Student: The target is a YARHG domain-containing protein from a Prevotellaceae bacterium, possibly just one domain of it. Where does this 73-residue minibinder sit on it?

Target: MKTLSQIVLIMAICTPATAAKQPAVTASPAQTTTQIQAWPTAWGTPWDFLSERRLTSKEVANLGEREIWIWKNALYARKGYIFKNPVLLKFFLKYDWYVPRHKSIPKSAFSSIEAFNVSLLHQFEQ

Starting binder: LEEYFDSLTDEEWERYIEEEWPEYLAYELPGGEPSFGPFDYNDPNRPTLSNFTPEQRAEIIEFFRNLFRRARQ

Predicted complex (target, then binder):
């Protein structure tokens, strides 16, 4: 009874016809590449910077414990993670950009910048 | 798959919520405290919807209906 909504939703729909190879562009060239579509990610959030640059250890060391927790989970929220923790769930539901879709977020959903930042934030949580 | 959630009866929703969202129920009980530690999903004393009034149960079900409706947008 646990398989409800555990579809890896392939968000190939309504990809705008952007000229750039920007995020979540699903347009395959005429080539028959079986590329995995980039994982849809929310933008226009207070935490967009977590996908734009690597944090420094000094910067993270100056954060409070709650901020570290929120920043890490904001990356998960931007990927559509469904938080079972009710504090995180209700916190991110206040934002219009948070759309809970996925019970798990694979490592491949994170860019190298995002993976670095998640790992760094996690290190400072414990 | 989101269409499946739209078709659930209140009873089916209650069963789903008790099975999959016990941490949420613990948080919603009167006097519930947020927990930042691991939740024990196997706790035999974890709350069920029998711990709530019918009005509270309706509110909880509506919260989850709206949560998954949002996921479709």
């Amino acid at each position: 009874m646990k398989t409800l909504s555990q579809i890896v939703l392939i968000m190939a729909i309504c990809t705008p016809a952007t000229a750039a190879k920007q995020p979540a562009v699903t347009a395959s060239p005429a080539q028959t590449t079986t590329q995995i579509q980039a994982w849809p990610t929310a933008w226009g959030t207070p935490w967009d910077f977590l996908s734009e640059r690597r944090l420094t250890s000094k910067e993270v060391a100056n954060l409070g414990e709650r901020e570290i927790w929120i920043w890490k989970n904001a990356l998960y929220a931007r990927k559509g993670y469904i938080f079972k923790n009710p504090v995180l769930l209700k916190f991110f539901l206040k934002y219009d950009w948070y759309v809970p879709r996925h019970k798990s977020i694979p490592k491949s959903a994170f860019s190298s910048i995002e993976a670095f930042n998640v790992s760094l934030l996690h290190q400072f949580e414990q | 798959l989101e269409e499946y959630f739209d078709s659930l009866t209140d009873e089916e929703w209650e069963r789903y919520i008790e099975e999959e969202w016990p941490e949420y129920l613990a948080y919603e009980l009167p006097g519930g405290e947020p927990s930042f530690g691991p939740f024990d999903y196997n706790d035999p004393n974890r709350p069920t919807l029998s711990n709530f009034t019918p009005e509270q149960r309706a509110e909880i079900i509506e919260f989850f209906r709206n949560l998954f409706r949002r996921a479709r947008q």

Tutor: Mainly on a target helix bearing P86, V87, L89, K90 and L93, and on the loops to either side. All structures and binding outcomes here are computed predictions, not measurements.

Student: Would the binder bind better or worse after Y27R+R70K?

Tutor: Far worse, by prediction. Binder Y27 rests against target P86 and V87, while binder R70 hydrogen-bonds to the target backbone at L93, Y95 and Y98. Arginine lacks tyrosine's ring, and lysine keeps arginine's charge without its broad spread of hydrogen-bond donors. Either loss could matter, but the variant has no reliable pose to inspect. The starting design remains the current lead.

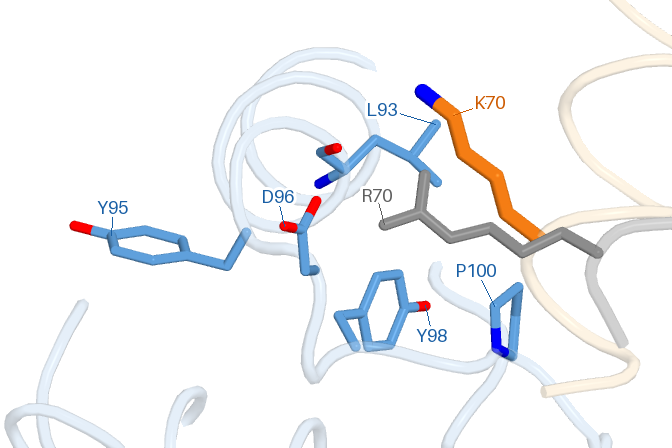
R70K overlaid on the earlier pose near target L93, Y95 and Y98, with the old side chain gray, the new one orange and target residues blue. The close-ups each come from a single predicted structure, whose polar contacts are dashed; the text counts only contacts that most of the models share.

Student: Does Y16N+Y27W weaken or strengthen the association with the target?

Tutor: It is predicted to weaken it greatly, leaving the binder's placement uncertain. Binder Y16 has no steady target contact, though it may support the fold. Tryptophan at binder position 27 stays aromatic but may be too bulky against target P86 and V87. Neither change is kept.

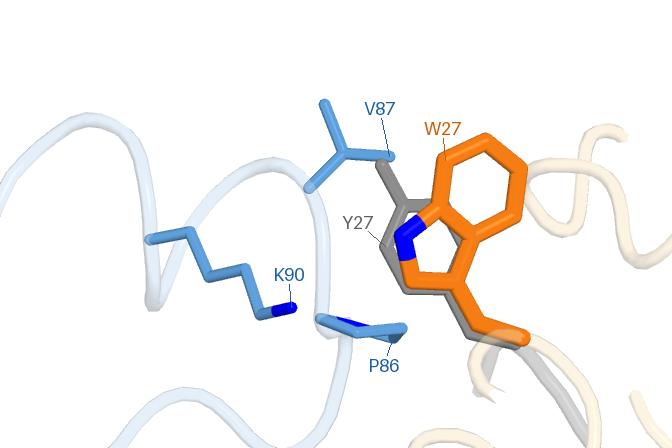
Y27W overlaid on the earlier pose, beside target P86, V87 and K90.

Student: Could L1K+E20L cost the binder some of its grip?

Tutor: Yes, the modelled grip loosens sharply, and no dependable pose emerges. Binder L1 makes no lasting contact, but E20, in the first helix, forms a salt bridge and a backbone hydrogen bond with target K84. Leucine cannot pair with that charge, which is the likelier problem.

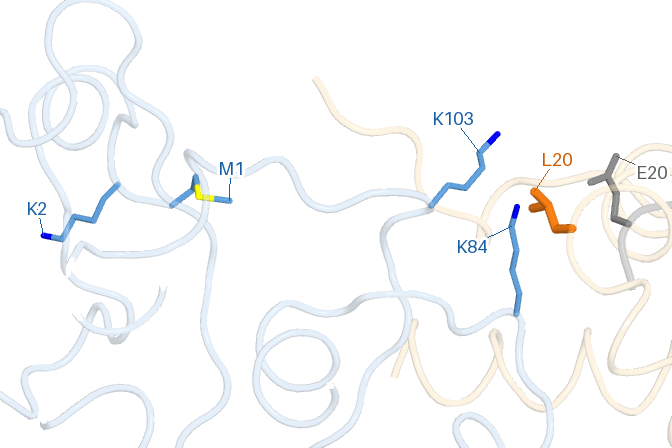
E20L with target M1, K2, K84 and K103.

Student: Would F68L+A71G help or hurt the interaction?

Tutor: Help, according to the prediction, so this becomes the current lead. Both changes lie in the binder's third helix. F68 only grazes target I82, and leucine there has no steady contact. Glycine keeps alanine's backbone hydrogen bond to target R101. These contacts don't explain the gain.

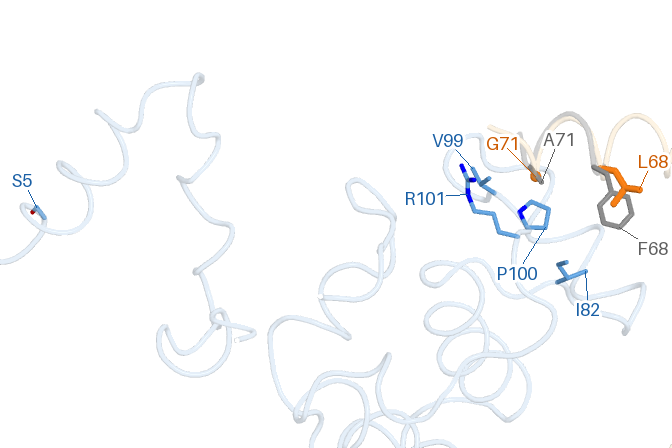
F68L+A71G with target I82, V99, P100 and R101.

Student: Would ordering W21F+G37K give me a better binder than I have now?

Tutor: No, a worse one is expected. The binder's loop residue W21 nestles against target I82, F83, K84 and L89, whereas the smaller phenylalanine reaches only I82 and K84. Binder position 37 has no steady contact either way. Elsewhere, binder Y27 gains packing against target K90, and binder Q73 loses its backbone hydrogen bond to target R101. The smaller ring is the plausible cause.

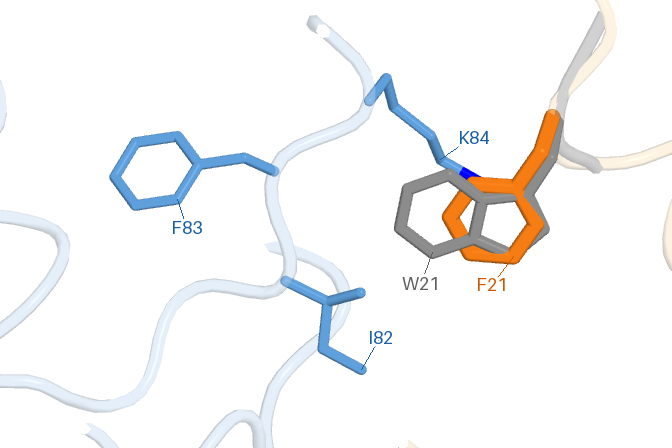
W21F beside target I82, F83 and K84, with the old binder overlaid on the new pose.

Student: I'm thinking about E23Q+R70K. Worth it?

Tutor: Probably not; binding is predicted to fall steeply, with no trustworthy pose. E23, in the binder's second helix, leans on target P86, and glutamine keeps its shape but removes its charge. Both designs containing R70K fare badly, which casts suspicion on the lysine without isolating it.

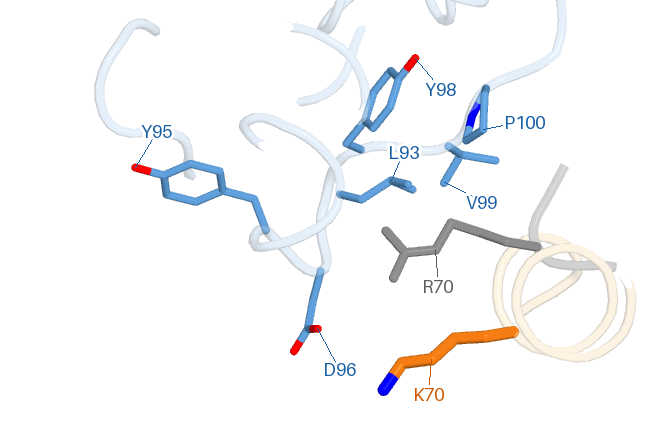
R70K overlaid on the earlier pose, near target L93, Y95, Y98 and P100.

Student: On the current lead, would binding be better or worse after Y27R+R70K?

Tutor: Far worse again, the prediction says, and the binder cannot be placed reliably. Carrying F68L+A71G apparently doesn't compensate for replacing both the ring against target P86 and V87 and the arginine that bonds to the target backbone.

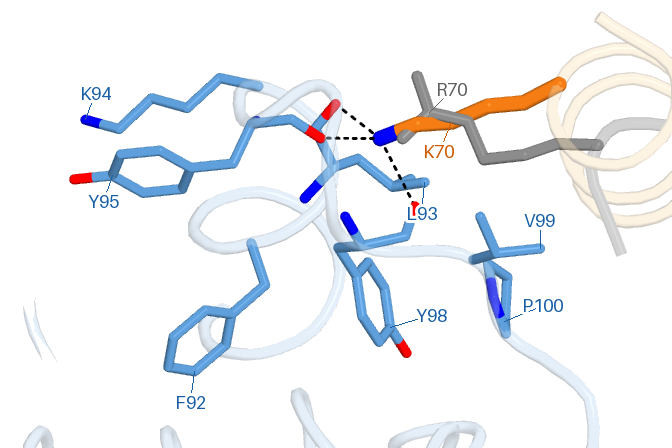
R70K among target F92, L93, K94, Y95 and Y98.

Student: Does W21Y+S35G weaken or strengthen the association?

Tutor: It weakens the computed association severely, leaving no convincing pose. Binder S35 has no steady contact in the current lead, though glycine could make its loop floppier. Tyrosine at binder position 21 would bring a smaller ring and a polar hydroxyl to the largely greasy patch around target I82, F83 and L89, which may suit it poorly.

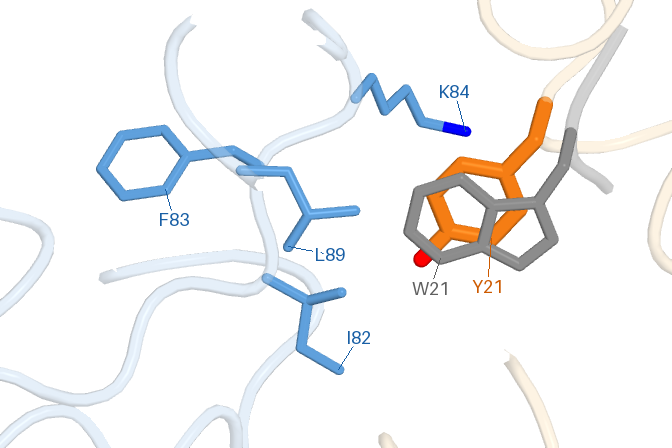
W21Y with target I82, F83, K84 and L89.

Student: Could E20Y+Y24W cost the binder some grip?

Tutor: Yes, the predicted grip loosens. Binder Y20 lies against target K84 and K103, but the glutamate's salt bridge and backbone hydrogen bond are gone. Binder Y24 touches target P86 and K90, while tryptophan keeps only P86. Binder W21 gains a hydrogen bond to the backbone of target F83 but stops packing against F83 and L89, and binder Y27 loses target V87. The larger rings seem to disturb their neighbours' fit.

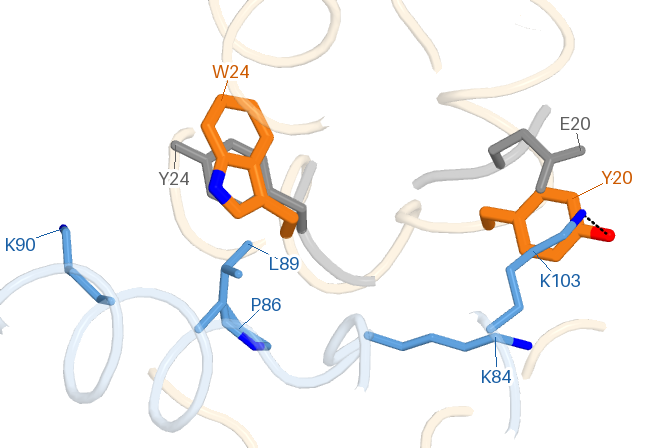
E20Y+Y24W with target K84, P86, L89, K90 and K103.

Student: Would E20K+E28D help or hurt?

Tutor: Hurt, and badly, in the prediction. Binder E20 and E28 form salt bridges with target K84 and K90, respectively. Lysine would face a like charge, and the shorter aspartate might not reach its partner. With no settled pose, both explanations are inferences.

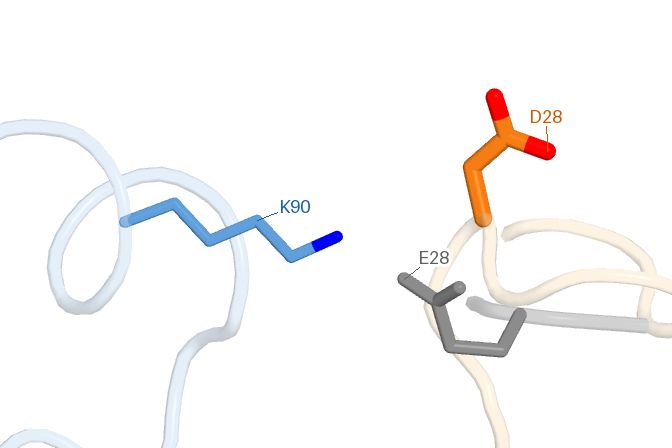
E28D overlaid on the earlier pose, beside target K90.

Student: Would ordering R70Y+G71P get me a better binder?

Tutor: No, a much worse one is predicted, with its position unresolved. Tyrosine is unlikely to reproduce binder R70's hydrogen bonds to the target backbone. Proline could distort the binder's third helix just where G71 bonds to target R101. Either might be enough.

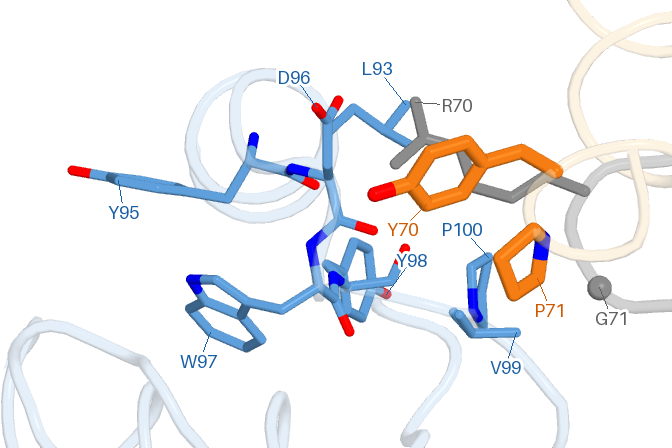
R70Y+G71P overlaid on the earlier pose, near target L93, Y95, Y98 and P100.

Student: What about W21D+Y24M? Is that worth it?

Tutor: Probably not; a large drop in binding is predicted, and no clear pose remains. Aspartate would put a small, charged group where binder W21 covers target I82, F83 and L89. Methionine replaces binder Y24's flat ring against target P86 and K90 with a flexible chain. Lost aromatic packing is a reasonable reading.

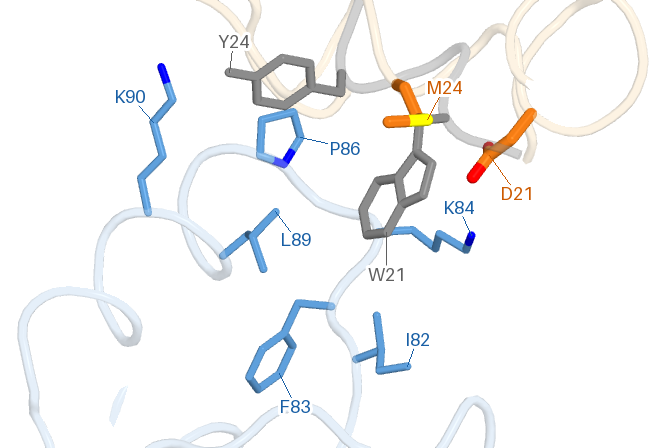
W21D+Y24M overlaid on the earlier pose, near target I82, F83, P86, L89 and K90.

Student: Would the binder bind better or worse after L1I+Q73R?

Tutor: Better, as modelled, and this becomes the current lead, still carrying F68L+A71G. Binder position 1 has no steady contact before or after. At the other end, R73 retains glutamine's backbone hydrogen bond to target R101 and adds a hydrogen bond to the backbone of target D96. The pose shifts, and binder G71 loses its bond to target R101. Arginine's longer reach may account for the gain, though the changes aren't tested separately.

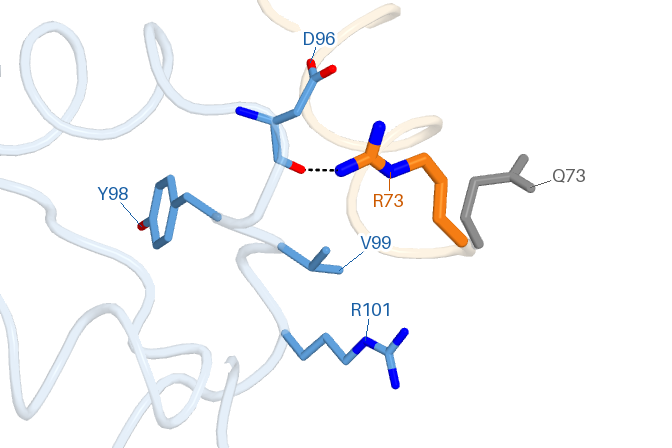
Q73R near target D96, Y98, V99 and R101, with the old binder overlaid on the new pose.

Student: Does E20R+L67F weaken or strengthen the association?

Tutor: It is expected to weaken it drastically, and there is no credible pose. Arginine reverses the charge facing target K84. Binder L67 fits against target L89, L93 and P100, where phenylalanine, though also hydrophobic, may be too large. The current lead stays.

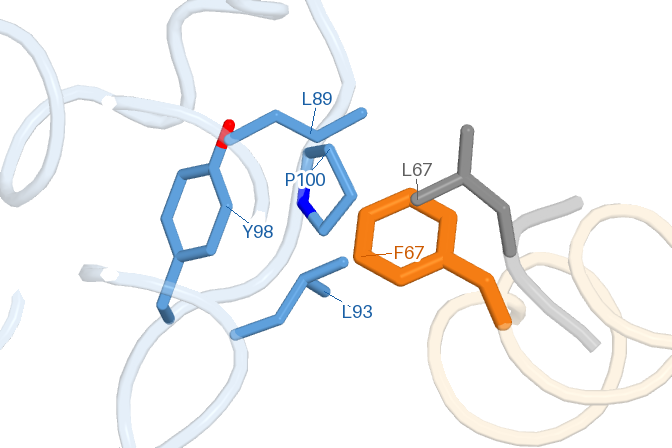
L67F overlaid on the earlier pose, among target L89, L93, Y98 and P100.

Student: Could E2P+P30S cost the binder some of its hold?

Tutor: No, the predicted hold tightens, and both changes join the current lead. Neither binder position contacts the target steadily, before or after. The pose shifts, and binder G71 regains its backbone hydrogen bond to target R101. Adding a proline to the opening loop and removing one from the second helix may alter the backbone's preferred shape, an indirect effect at most.

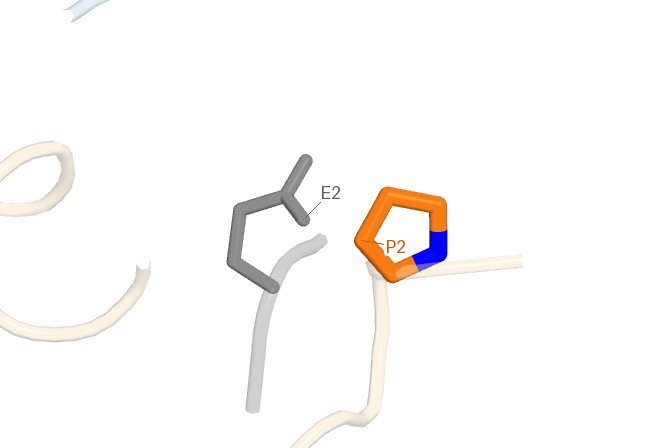
E2P with the old binder overlaid on the new pose and no target residue close enough to draw.

Student: Would Y4N+G37K help or hurt the interaction?

Tutor: Help, by prediction, making this the current lead. Both positions are in binder loops and lack steady target contacts in either form, so the contacts offer no explanation. G37K also appears in the poorer design with W21F, which points further toward phenylalanine as the trouble there.

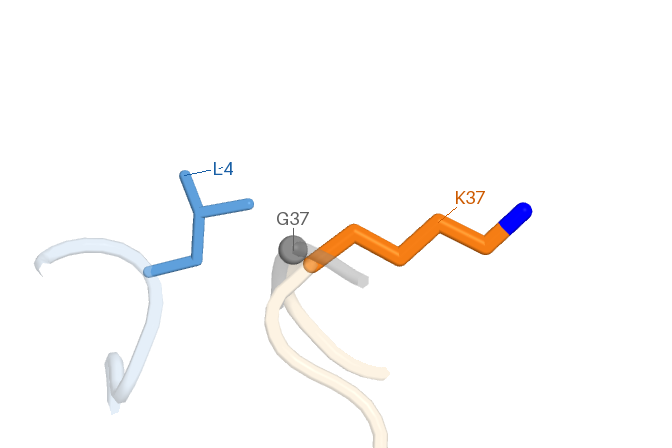
G37K near target L4, with the old binder overlaid on the new pose.

Student: Which design comes out best overall?

Tutor: That one, with predicted binding far better than the starting design's. It carries L1I+E2P+Y4N+P30S+G37K+F68L+A71G+Q73R.

Its sequence: IPENFDSLTDEEWERYIEEEWPEYLAYELSGGEPSFKPFDYNDPNRPTLSNFTPEQRAEIIEFFRNLLRRGRR

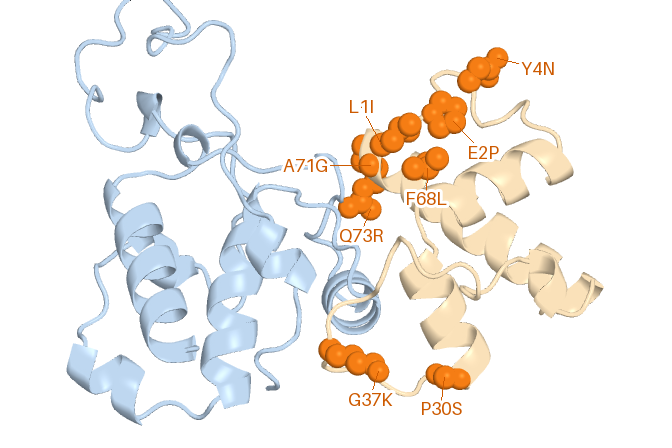
The whole final complex, with the target pale blue, the binder pale orange and side chains that differ from the start as orange spheres.

Student: So what does this target want from a binder?

Tutor: The predictions favor hydrophobic packing flanked by acidic residues. Binder W21 supplies a large ring against target I82, F83, K84 and L89. The binder's Y24 and Y27, helped by E23 and P34, cover target P86, V87 and K90, while binder F63 and L67 cover target L89 and L93. Glutamates at binder positions 20 and 28 pair with target K84 and K90.

They also favor hydrogen bonds to the target's backbone, from binder R70 to L93, Y95 and Y98, and from binder R73 to D96. Arginine suits that job, and binder G71 and R73 add backbone hydrogen bonds to target R101.

Because the changes come in pairs, individual preferences remain inferences. Still, the predictions argue against removing the charge at binder position 20, shrinking W21, replacing R70, or putting bulkier rings at positions 24, 27 and 67. They favor keeping that core intact and varying the binder's ends and the positions that have little contact with the target.